# Mutations in a nanobody designed against a Rhodobacterales acetolactate synthase

The starting design was a 119-residue nanobody directed at a Rhodobacterales acetolactate synthase sequence, possibly a single domain. All structures and binding outcomes here were predicted from models of the complex, not measured. Residues are numbered sequentially along each chain, not by an antibody scheme.

Target: MRGWGCAFAVLSLVSTHVVAEASLPVPSGQPIYLDNVLLDENPGELWLRFRFVAPNIGQTVGRVGYDVSAVDMDHLCKTLAVPYVAQRELMPARVVISLSDTAVAFGESAPGVTQFFEAYRLENADCIWEEF

Starting design: QVQLVESGGGLVQPGGSLRLSCAASGSISDFLVVGWYRQAPGEQRESVASMFFVDIISYADSVKGRFTISRDNAKNTVALQMNSLKPEDTAVYYCHALTPGSSGTEDYWGQGTQVTVSS

Backbone model:
């Protein structure tokens, strides 16, 4: 019964990915939590992806729909992304704001999860909506 | 890699005040979120105060009006002013920060500082 293992359990049991628990203020008043921010570098261009959990979004009665949420996403871009980019002196080609009703890893399929998102170009401290 | 070091904890009477400080080894201007969590024995760690991005601040309901978070980018510190302290504020207080990365947001924790509110 021997010789398995250098179980070098580096258990940093501090959570590797803690979402801040406080809700961010948005015009609709719906709860929105920061989930993840990616500095998504492509050759020659930087995309900033601000990902949030908004547990109340959806397409059925009593849920916060896309039209209301789009106003909230514009607000998040203008009040969070623009000042942050300026403070960091970043030059992103695009900013993407996304909401999902539960946390979803970037790039993974998430059937049954409602996701809304908008892409922006930053110009003169403002968010200019861009079609996908 | 960011290191966070808390200071300013201690023993205080009910109704008293303490000021916690968090010194960062990296630039705090890079943080998406910086804030304070606390954990009492046998309880889950809970958010106390958070500063999102440049200046969006949120507090736990139990501390609103008594606690104030602030930061000083020049000194590279984040502070928590705690007034009107109550026995239920007794906990280990942790500084916490989030930074963006190419693989996603990274989080950093301090080692914690004990706050004890007791007569």
């Amino acid at each position: 019964m021997r010789g398995w293992g250098c179980a070098f359990a580096v258990l940093s049991l501090v959570s590797t990915h803690v979402v801040a628990e406080a809700s961010l203020p948005v015009p609709s008043g719906q709860p929105i939590y920061l989930d993840n921010v990616l500095l998504d570098e492509n050759p020659g261009e930087l995309w900033l992806r601000f990902r949030f959990v908004a547990p109340n979004i959806g397409q059925t009665v009593g849920r916060v729909g896309y039209d209301v949420s789009a106003v909230d996403m514009d607000h998040l871009c203008k009040t969070l992304a623009v000042p942050y980019v300026a403070q960091r002196e970043l030059m992103p080609a695009r900013v993407v704001i996304s909401l999902s009703d539960t946390a979803v890893a970037f790039g993974e399929s998430a059937p049954g999860v409602t996701q809304f998102f908008e892409a922006y170009r930053l110009e003169n401290a403002d968010c200019i909506w861009e079609e996908f | 890699q960011v290191q966070l070091v808390e200071s300013g904890g201690g023993l205080v009477q009910p109704g008293g005040s303490l000021r916690l400080s968090c010194a960062a080894s990296g630039s705090i201007s890079d943080f998406l979120v910086v804030g304070w969590y606390r954990q009492a024995p046998g309880e889950q760690r809970e958010s106390v105060a958070s500063m999102f991005f440049v200046d969006i601040i949120s507090y736990a309901d139990s501390v609103k009006g008594r606690f104030t978070i602030s930061r000083d980018n020049a000194k590279n510190t984040v502070a928590l002013q705690m007034n009107s302290l109550k026995p239920e504020d007794t906990a280990v207080y942790y500084c916490h920060a989030l930074t963006p990365g190419s693989s996603g947001t990274e989080d950093y924790w301090g080692q914690g500082t004990q706050v004890t509110v007791s007569s």

The nanobody initially lay across a target helix and a neighbouring strand. In CDR1, Ser29 and Asp30 made polar contacts with the helix, while Leu32 lay between target Val37 and Tyr84. In CDR2, Phe52, Phe53, Val54 and Ile56 covered a largely hydrophobic surface that included target Leu24, Leu34 and Leu80. CDR3 followed the strand from target Asn36 to Leu39. Each mutant was compared with the parent sequence, meaning the best design up to that point.

## 1. Phe53Thr

Phe53Thr, in CDR2, was superior by the score and was carried forward. The phenylalanine had packed against target Leu34, Phe50, Leu80 and Tyr84, whereas threonine only grazed Tyr84 and Gln87. However, binder Leu32 now reached target Phe50, and binder Phe52 reached Leu34. Removing the bulky ring may have let its neighbours settle onto the hydrophobic surface.

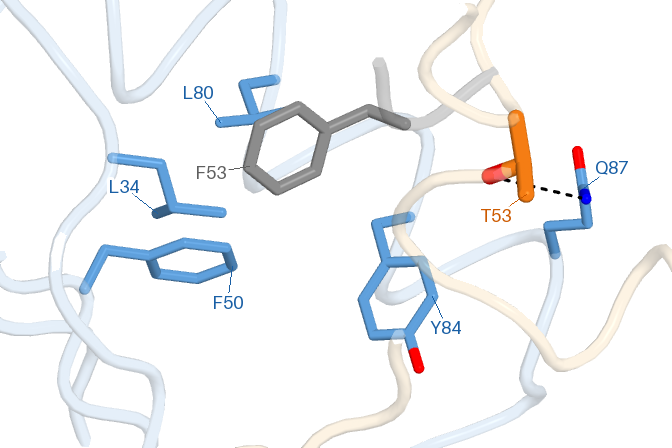
Phe53Thr near target Leu34, Phe50, Leu80, Tyr84 and Gln87, with the old side chain gray, the new one orange and target residues blue. Only one of the repeated predictions is pictured each time, with dashes for its possible hydrogen bonds; the text goes by what most predictions agree on, which may be fewer bonds.

## 2. Asp30Arg, Phe52Ile, Thr105Tyr

Asp30Arg, Phe52Ile and Thr105Tyr, one in each CDR, were expected to reduce affinity greatly. No reliable pose emerged. Asp30 had formed a salt bridge with target Arg88, which arginine would probably repel. Phe52 had covered target Leu24, Leu34 and Leu80, and Thr105 had hydrogen-bonded to Asn36 and Val37. Any of these changes could have been responsible.

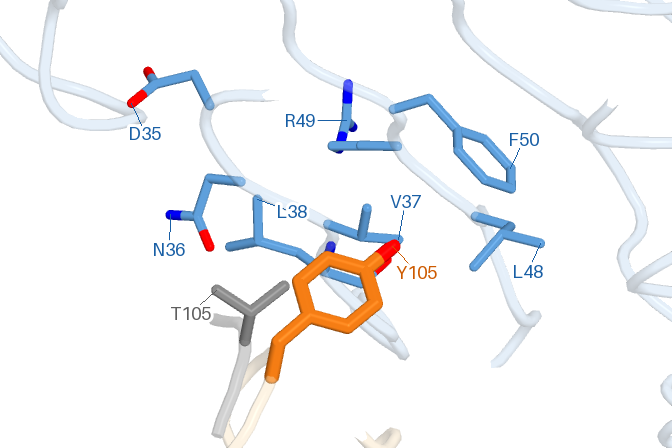
Thr105Tyr overlaid on the parent pose, near target Asn36, Val37 and Leu38.

## 3. Leu32Ser

The CDR1 mutation Leu32Ser was far inferior by the score. Leucine had nestled among target Val37, Phe50, Leu80 and Tyr84, and with serine the binder could not be placed confidently. A small polar group presumably left this hydrophobic hollow unfilled.

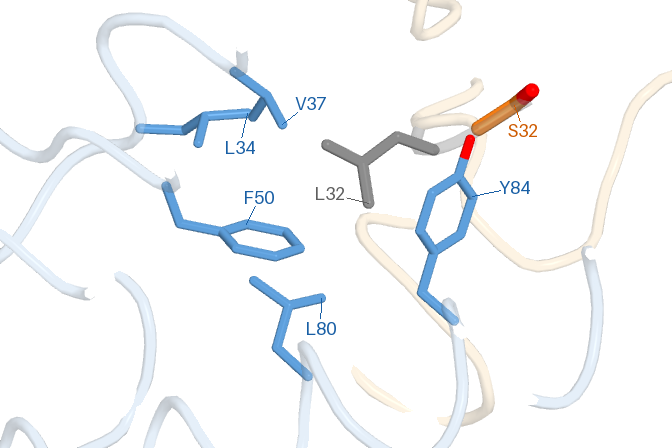
Leu32Ser overlaid on the parent pose, among target Leu34, Val37, Phe50, Leu80 and Tyr84.

## 4. Phe31Gly, Ser50Ile, Gly101Arg

Combining Phe31Gly (CDR1), Ser50Ile (CDR2) and Gly101Arg (CDR3) was expected to reduce affinity sharply. The complex became uncertain. Phe31 and Ser50 had only brushed target Tyr84 and Ala22, respectively, while Gly101 had shared a backbone hydrogen bond with Leu39. Removing one glycine and adding another may have altered the loops' shapes.

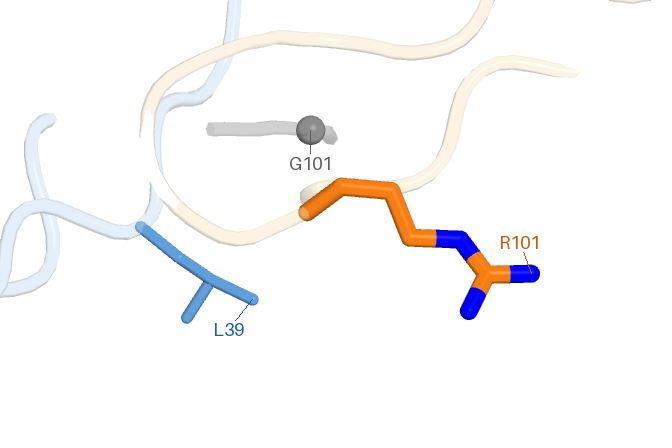
Gly101Arg beside target Leu39.

## 5. Ser29Trp, Pro100Gln

Ser29Trp in CDR1 with Pro100Gln in CDR3 proved far inferior by the score. Ser29 had hydrogen-bonded to target Gln87, but tryptophan found no stable contact. Glutamine traded proline's packing on target Val37, Leu39 and Tyr84 for a hydrogen bond to the Val37 backbone, probably a poor exchange on a nonpolar patch. The binder shifted, and its Leu32 left target Phe50.

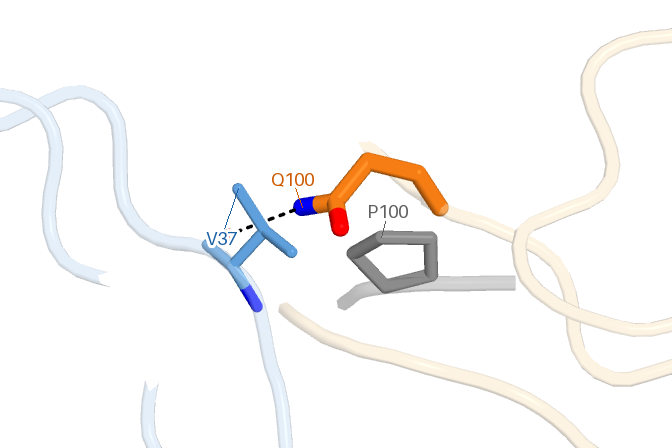
Pro100Gln near target Val37, with the old binder overlaid on the new pose.

## 6. Gly104Phe

Gly104Phe, in CDR3, was expected to reduce affinity. Like glycine, the ring scarcely met target Asn36, Val37 and Leu38. Hydrogen bonds to target Val37 rearranged, and binder Thr105 stopped packing against it. The added bulk may have disturbed the loop without burying useful surface.

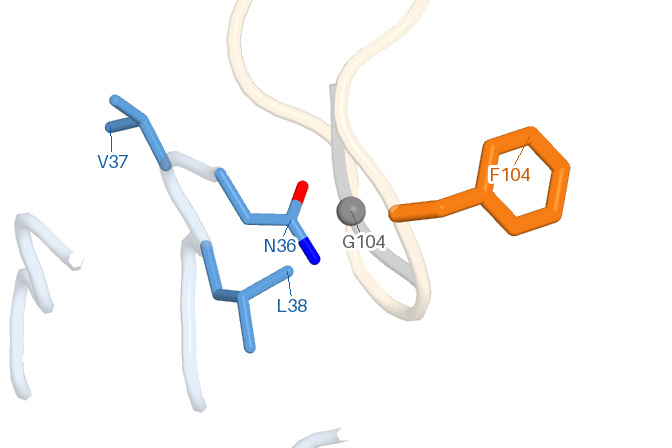
Gly104Phe beside target Asn36, Val37 and Leu38.

## 7. Phe52Tyr, Ser58Asn, Pro100Leu

Phe52Tyr and Ser58Asn in CDR2, with Pro100Leu in CDR3, gave a mutant far inferior by the score. Tyr52 kept target Leu24 and Leu80 but lost Leu34. Asn58 stayed on target Ala22 and added a hydrogen bond to the Ser23 backbone, while Leu100 retained proline's partners. Some CDR1 contacts were also lost, but these modest changes did not clearly explain so large a decline.

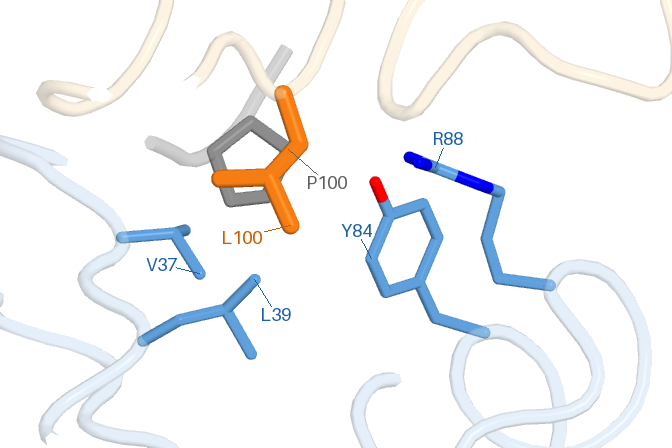
Pro100Leu near target Val37, Leu39, Tyr84 and Arg88.

## 8. Asp30Trp, Phe52Val, Pro100Trp

A large reduction in affinity was expected from Asp30Trp (CDR1), Phe52Val (CDR2) and Pro100Trp (CDR3). No dependable binding mode was found. The mutant removed the charge paired with target Arg88, shrank the side chain covering the target leucines, and introduced two large rings near Tyr84. These effects could not be separated.

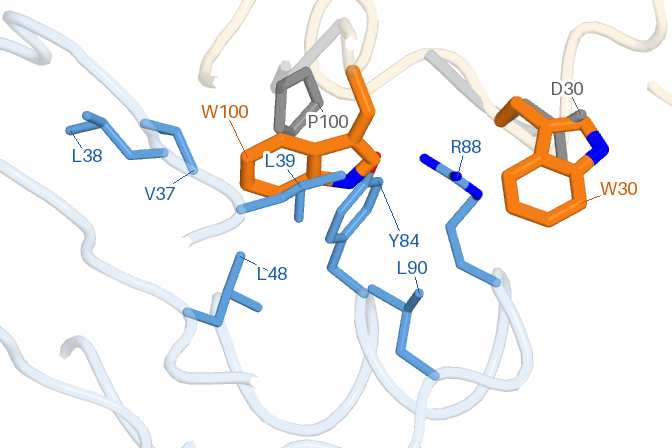
Asp30Trp and Pro100Trp overlaid on the parent pose, near target Val37, Leu39, Tyr84 and Arg88.

## 9. Val33Glu, Phe52Gln

Val33Glu in CDR1 and Phe52Gln in CDR2 were together far inferior by the score. The model gave no trustworthy pose. Val33 had lightly touched target Leu34, and Phe52 had packed on Leu24, Leu34 and Leu80. Burying charged or polar groups against these leucines would probably cost hydration with little compensation.

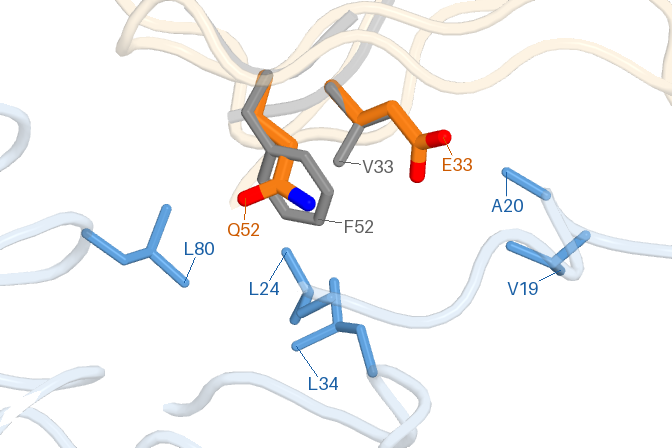
Val33Glu and Phe52Gln overlaid on the parent pose, near target Leu24, Leu34 and Leu80.

## 10. Ser29Arg, Gly104Thr

Ser29Arg (CDR1) with Gly104Thr (CDR3) was expected to reduce affinity. Arg29 kept serine's contacts with target Gln87 and added a hydrogen bond to its backbone. Thr104 remained only loosely against the strand, and the bonds to target Val37 rearranged as in mutant 6. That resemblance suggested, without establishing, a cost at position 104.

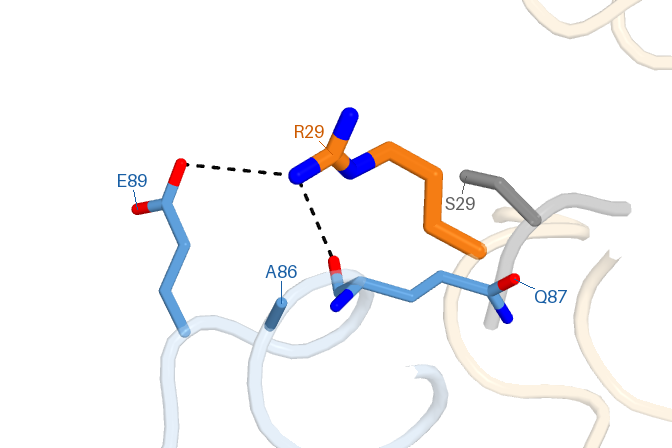
Ser29Arg near target Ala86, Gln87 and Glu89.

## 11. Phe52Tyr, Ser58Pro

The CDR2 pair Phe52Tyr and Ser58Pro was superior by the score, and the mutant became the parent sequence. Tyr52 preserved packing on target Leu24, Leu34 and Leu80, and Pro58 took over serine's contact with Ala22. Framework Arg45 and Ser47 gained backbone hydrogen bonds to target Ala20, while binder Tyr37 lost one to Val19. Proline's rigidity may have helped seat this target loop, although neither mutation was tested alone.

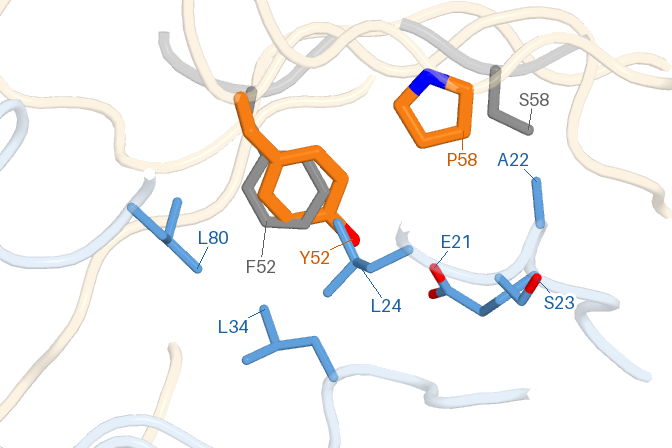
Phe52Tyr and Ser58Pro near target Ala22, Leu24, Leu34 and Leu80.

## 12. Ser103Asp

Ser103Asp, in CDR3, was expected to leave affinity essentially unchanged and was not retained. Both residues made only marginal contact with target Leu38, so the new charge probably remained in solvent.

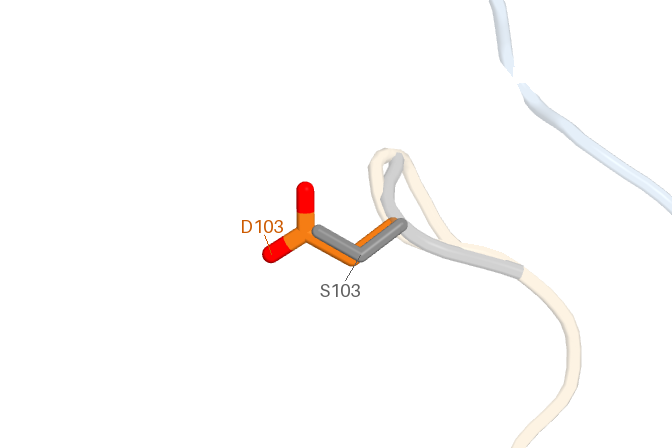
Ser103Asp, with no target residue close enough to be drawn.

## 13. Thr99Ile, Pro100Leu, Gly104Met

Thr99Ile, Pro100Leu and Gly104Met, all in CDR3, were expected to enhance affinity and entered the parent sequence. Position 99 still made no stable target contact. Leu100 kept target Leu39 and Tyr84 and exchanged Val37 for Arg88. Met104 packed on target Asn36 and Leu38, perhaps because its flexible chain could fit where phenylalanine and threonine had not.

The pose shifted, bringing framework Glu46 and Ser47 against target Glu21, while binder Ser29 and Asp30 lost hydrogen bonds to the helix. Since Pro100Leu had also appeared in mutant 7, its value may have depended on context.

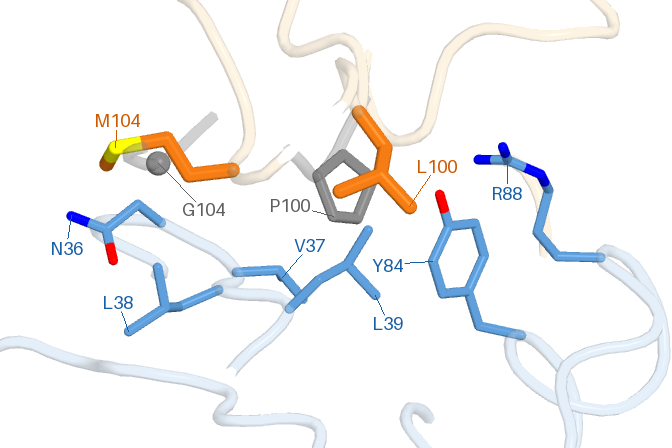
Pro100Leu and Gly104Met near target Asn36, Leu38, Leu39, Tyr84 and Arg88.

## 14. Pro58Ser, Leu100Trp

Pro58Ser (CDR2) with Leu100Trp (CDR3) was far inferior by the score. Tryptophan extended leucine's contacts to target Val37, Leu38 and Leu48 and hydrogen-bonded to Tyr84. Ser58 bonded to the target Ser23 backbone in place of proline's packing there. However, the binder moved, and its Ser47 and Ala60 lost their hold on target Glu21 and Ala22. That loss may have outweighed the local gains.

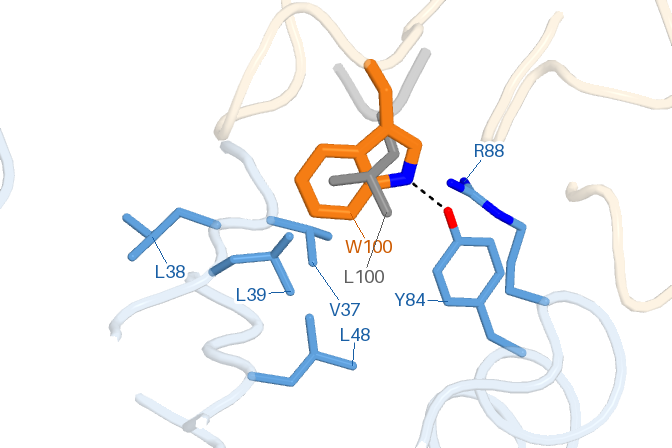
Leu100Trp among target Val37, Leu38, Leu39, Leu48, Tyr84 and Arg88.

## 15. Tyr59Thr, Leu100Phe

Tyr59Thr in CDR2 and Leu100Phe in CDR3 were expected to reduce affinity substantially. The binder's placement became unreliable. Tyr59 had only skimmed target Ala22 but may have supported the binder's fold, and a rigid ring may have fitted poorly in leucine's place among target Leu39, Tyr84 and Arg88.

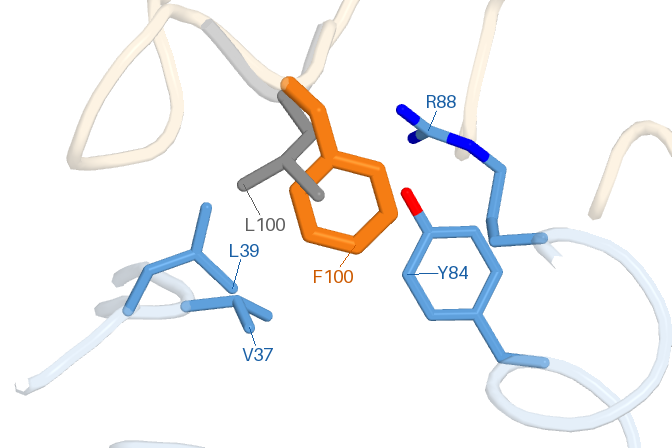
Leu100Phe overlaid on the parent pose, near target Val37, Leu39, Tyr84 and Arg88.

## 16. Pro58Gln, Leu100Val

With Pro58Gln (CDR2) and Leu100Val (CDR3), the design was far inferior by the score. The shorter valine touched target Val37 and Tyr84 but no longer Leu39 or Arg88, and Gln58 hydrogen-bonded to the target Ser23 backbone. As in mutant 14, the pose shifted and binder Ser47 lost its bonds to target Glu21 and Ala22, hinting that Pro58 helped maintain them.

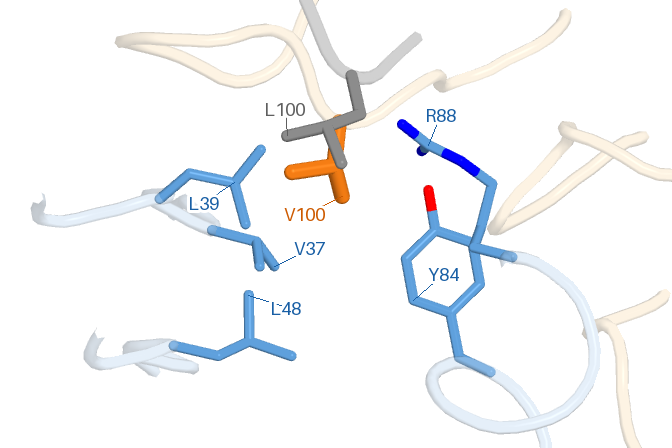
Leu100Val near target Val37, Leu39, Leu48, Tyr84 and Arg88.

## 17. Leu32Asn, Tyr59Phe, Thr105Ser

Leu32Asn, Tyr59Phe and Thr105Ser, spanning all three CDRs, were expected to reduce affinity severely. No convincing complex resulted. Leu32 had packed on target Leu34 and Tyr84, Tyr59 had been peripheral, and Thr105 had packed on and hydrogen-bonded to Val37. Given mutant 3, the polar residue at position 32 was a plausible cause, though not an isolated one.

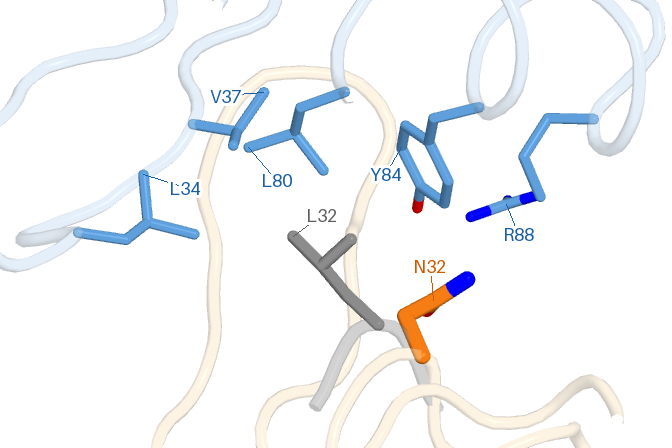
Leu32Asn overlaid on the parent pose, near target Leu34, Val37, Leu80, Tyr84 and Arg88.

## The resulting design

Mutant 13 was the best overall, carrying Phe52Tyr, Phe53Thr, Ser58Pro, Thr99Ile, Pro100Leu and Gly104Met. It was far superior to the starting design by the score, and its interface was modelled with confidence.

Final design: QVQLVESGGGLVQPGGSLRLSCAASGSISDFLVVGWYRQAPGEQRESVASMYTVDIIPYADSVKGRFTISRDNAKNTVALQMNSLKPEDTAVYYCHALILGSSMTEDYWGQGTQVTVSS

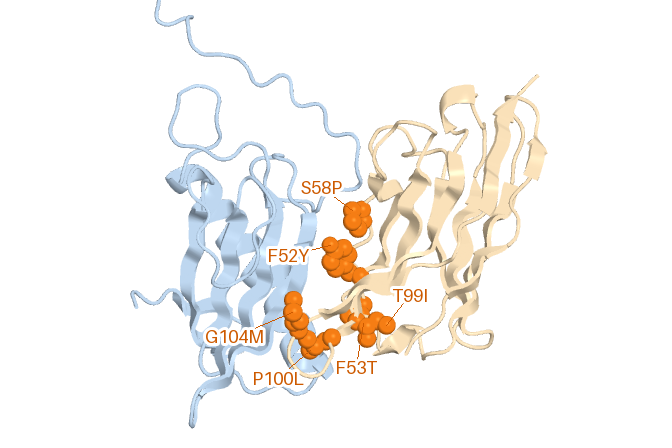
The final complex, with the target pale blue, the binder pale orange and side chains differing from the start as orange spheres.

The predictions favored hydrophobic coverage of target Leu24, Leu34, Leu80 and Tyr84, using leucine at binder position 32, an aromatic at 52, and Val54 and Ile56 alongside. At 53 they preferred a small threonine, which ultimately hydrogen-bonded to target Gln87.

Backbone hydrogen bonds secured both flanks: binder Ser103 and Thr105 paired with target Leu39 and Val37, and framework Ser47 with target Ala22, near Pro58. Leucine at 100 and flexible methionine at 104 added nonpolar packing, although they were favored only as part of a group.

The predictions argued against polar residues at 32 and phenylalanine at 53 or 104. Less certainly, because the mutations came in combination, they disfavored non-aromatic residues at 52, aromatic or polar residues at 100, and replacing Pro58. Extra local contacts were not worth pursuing when they came with losses elsewhere in the interface.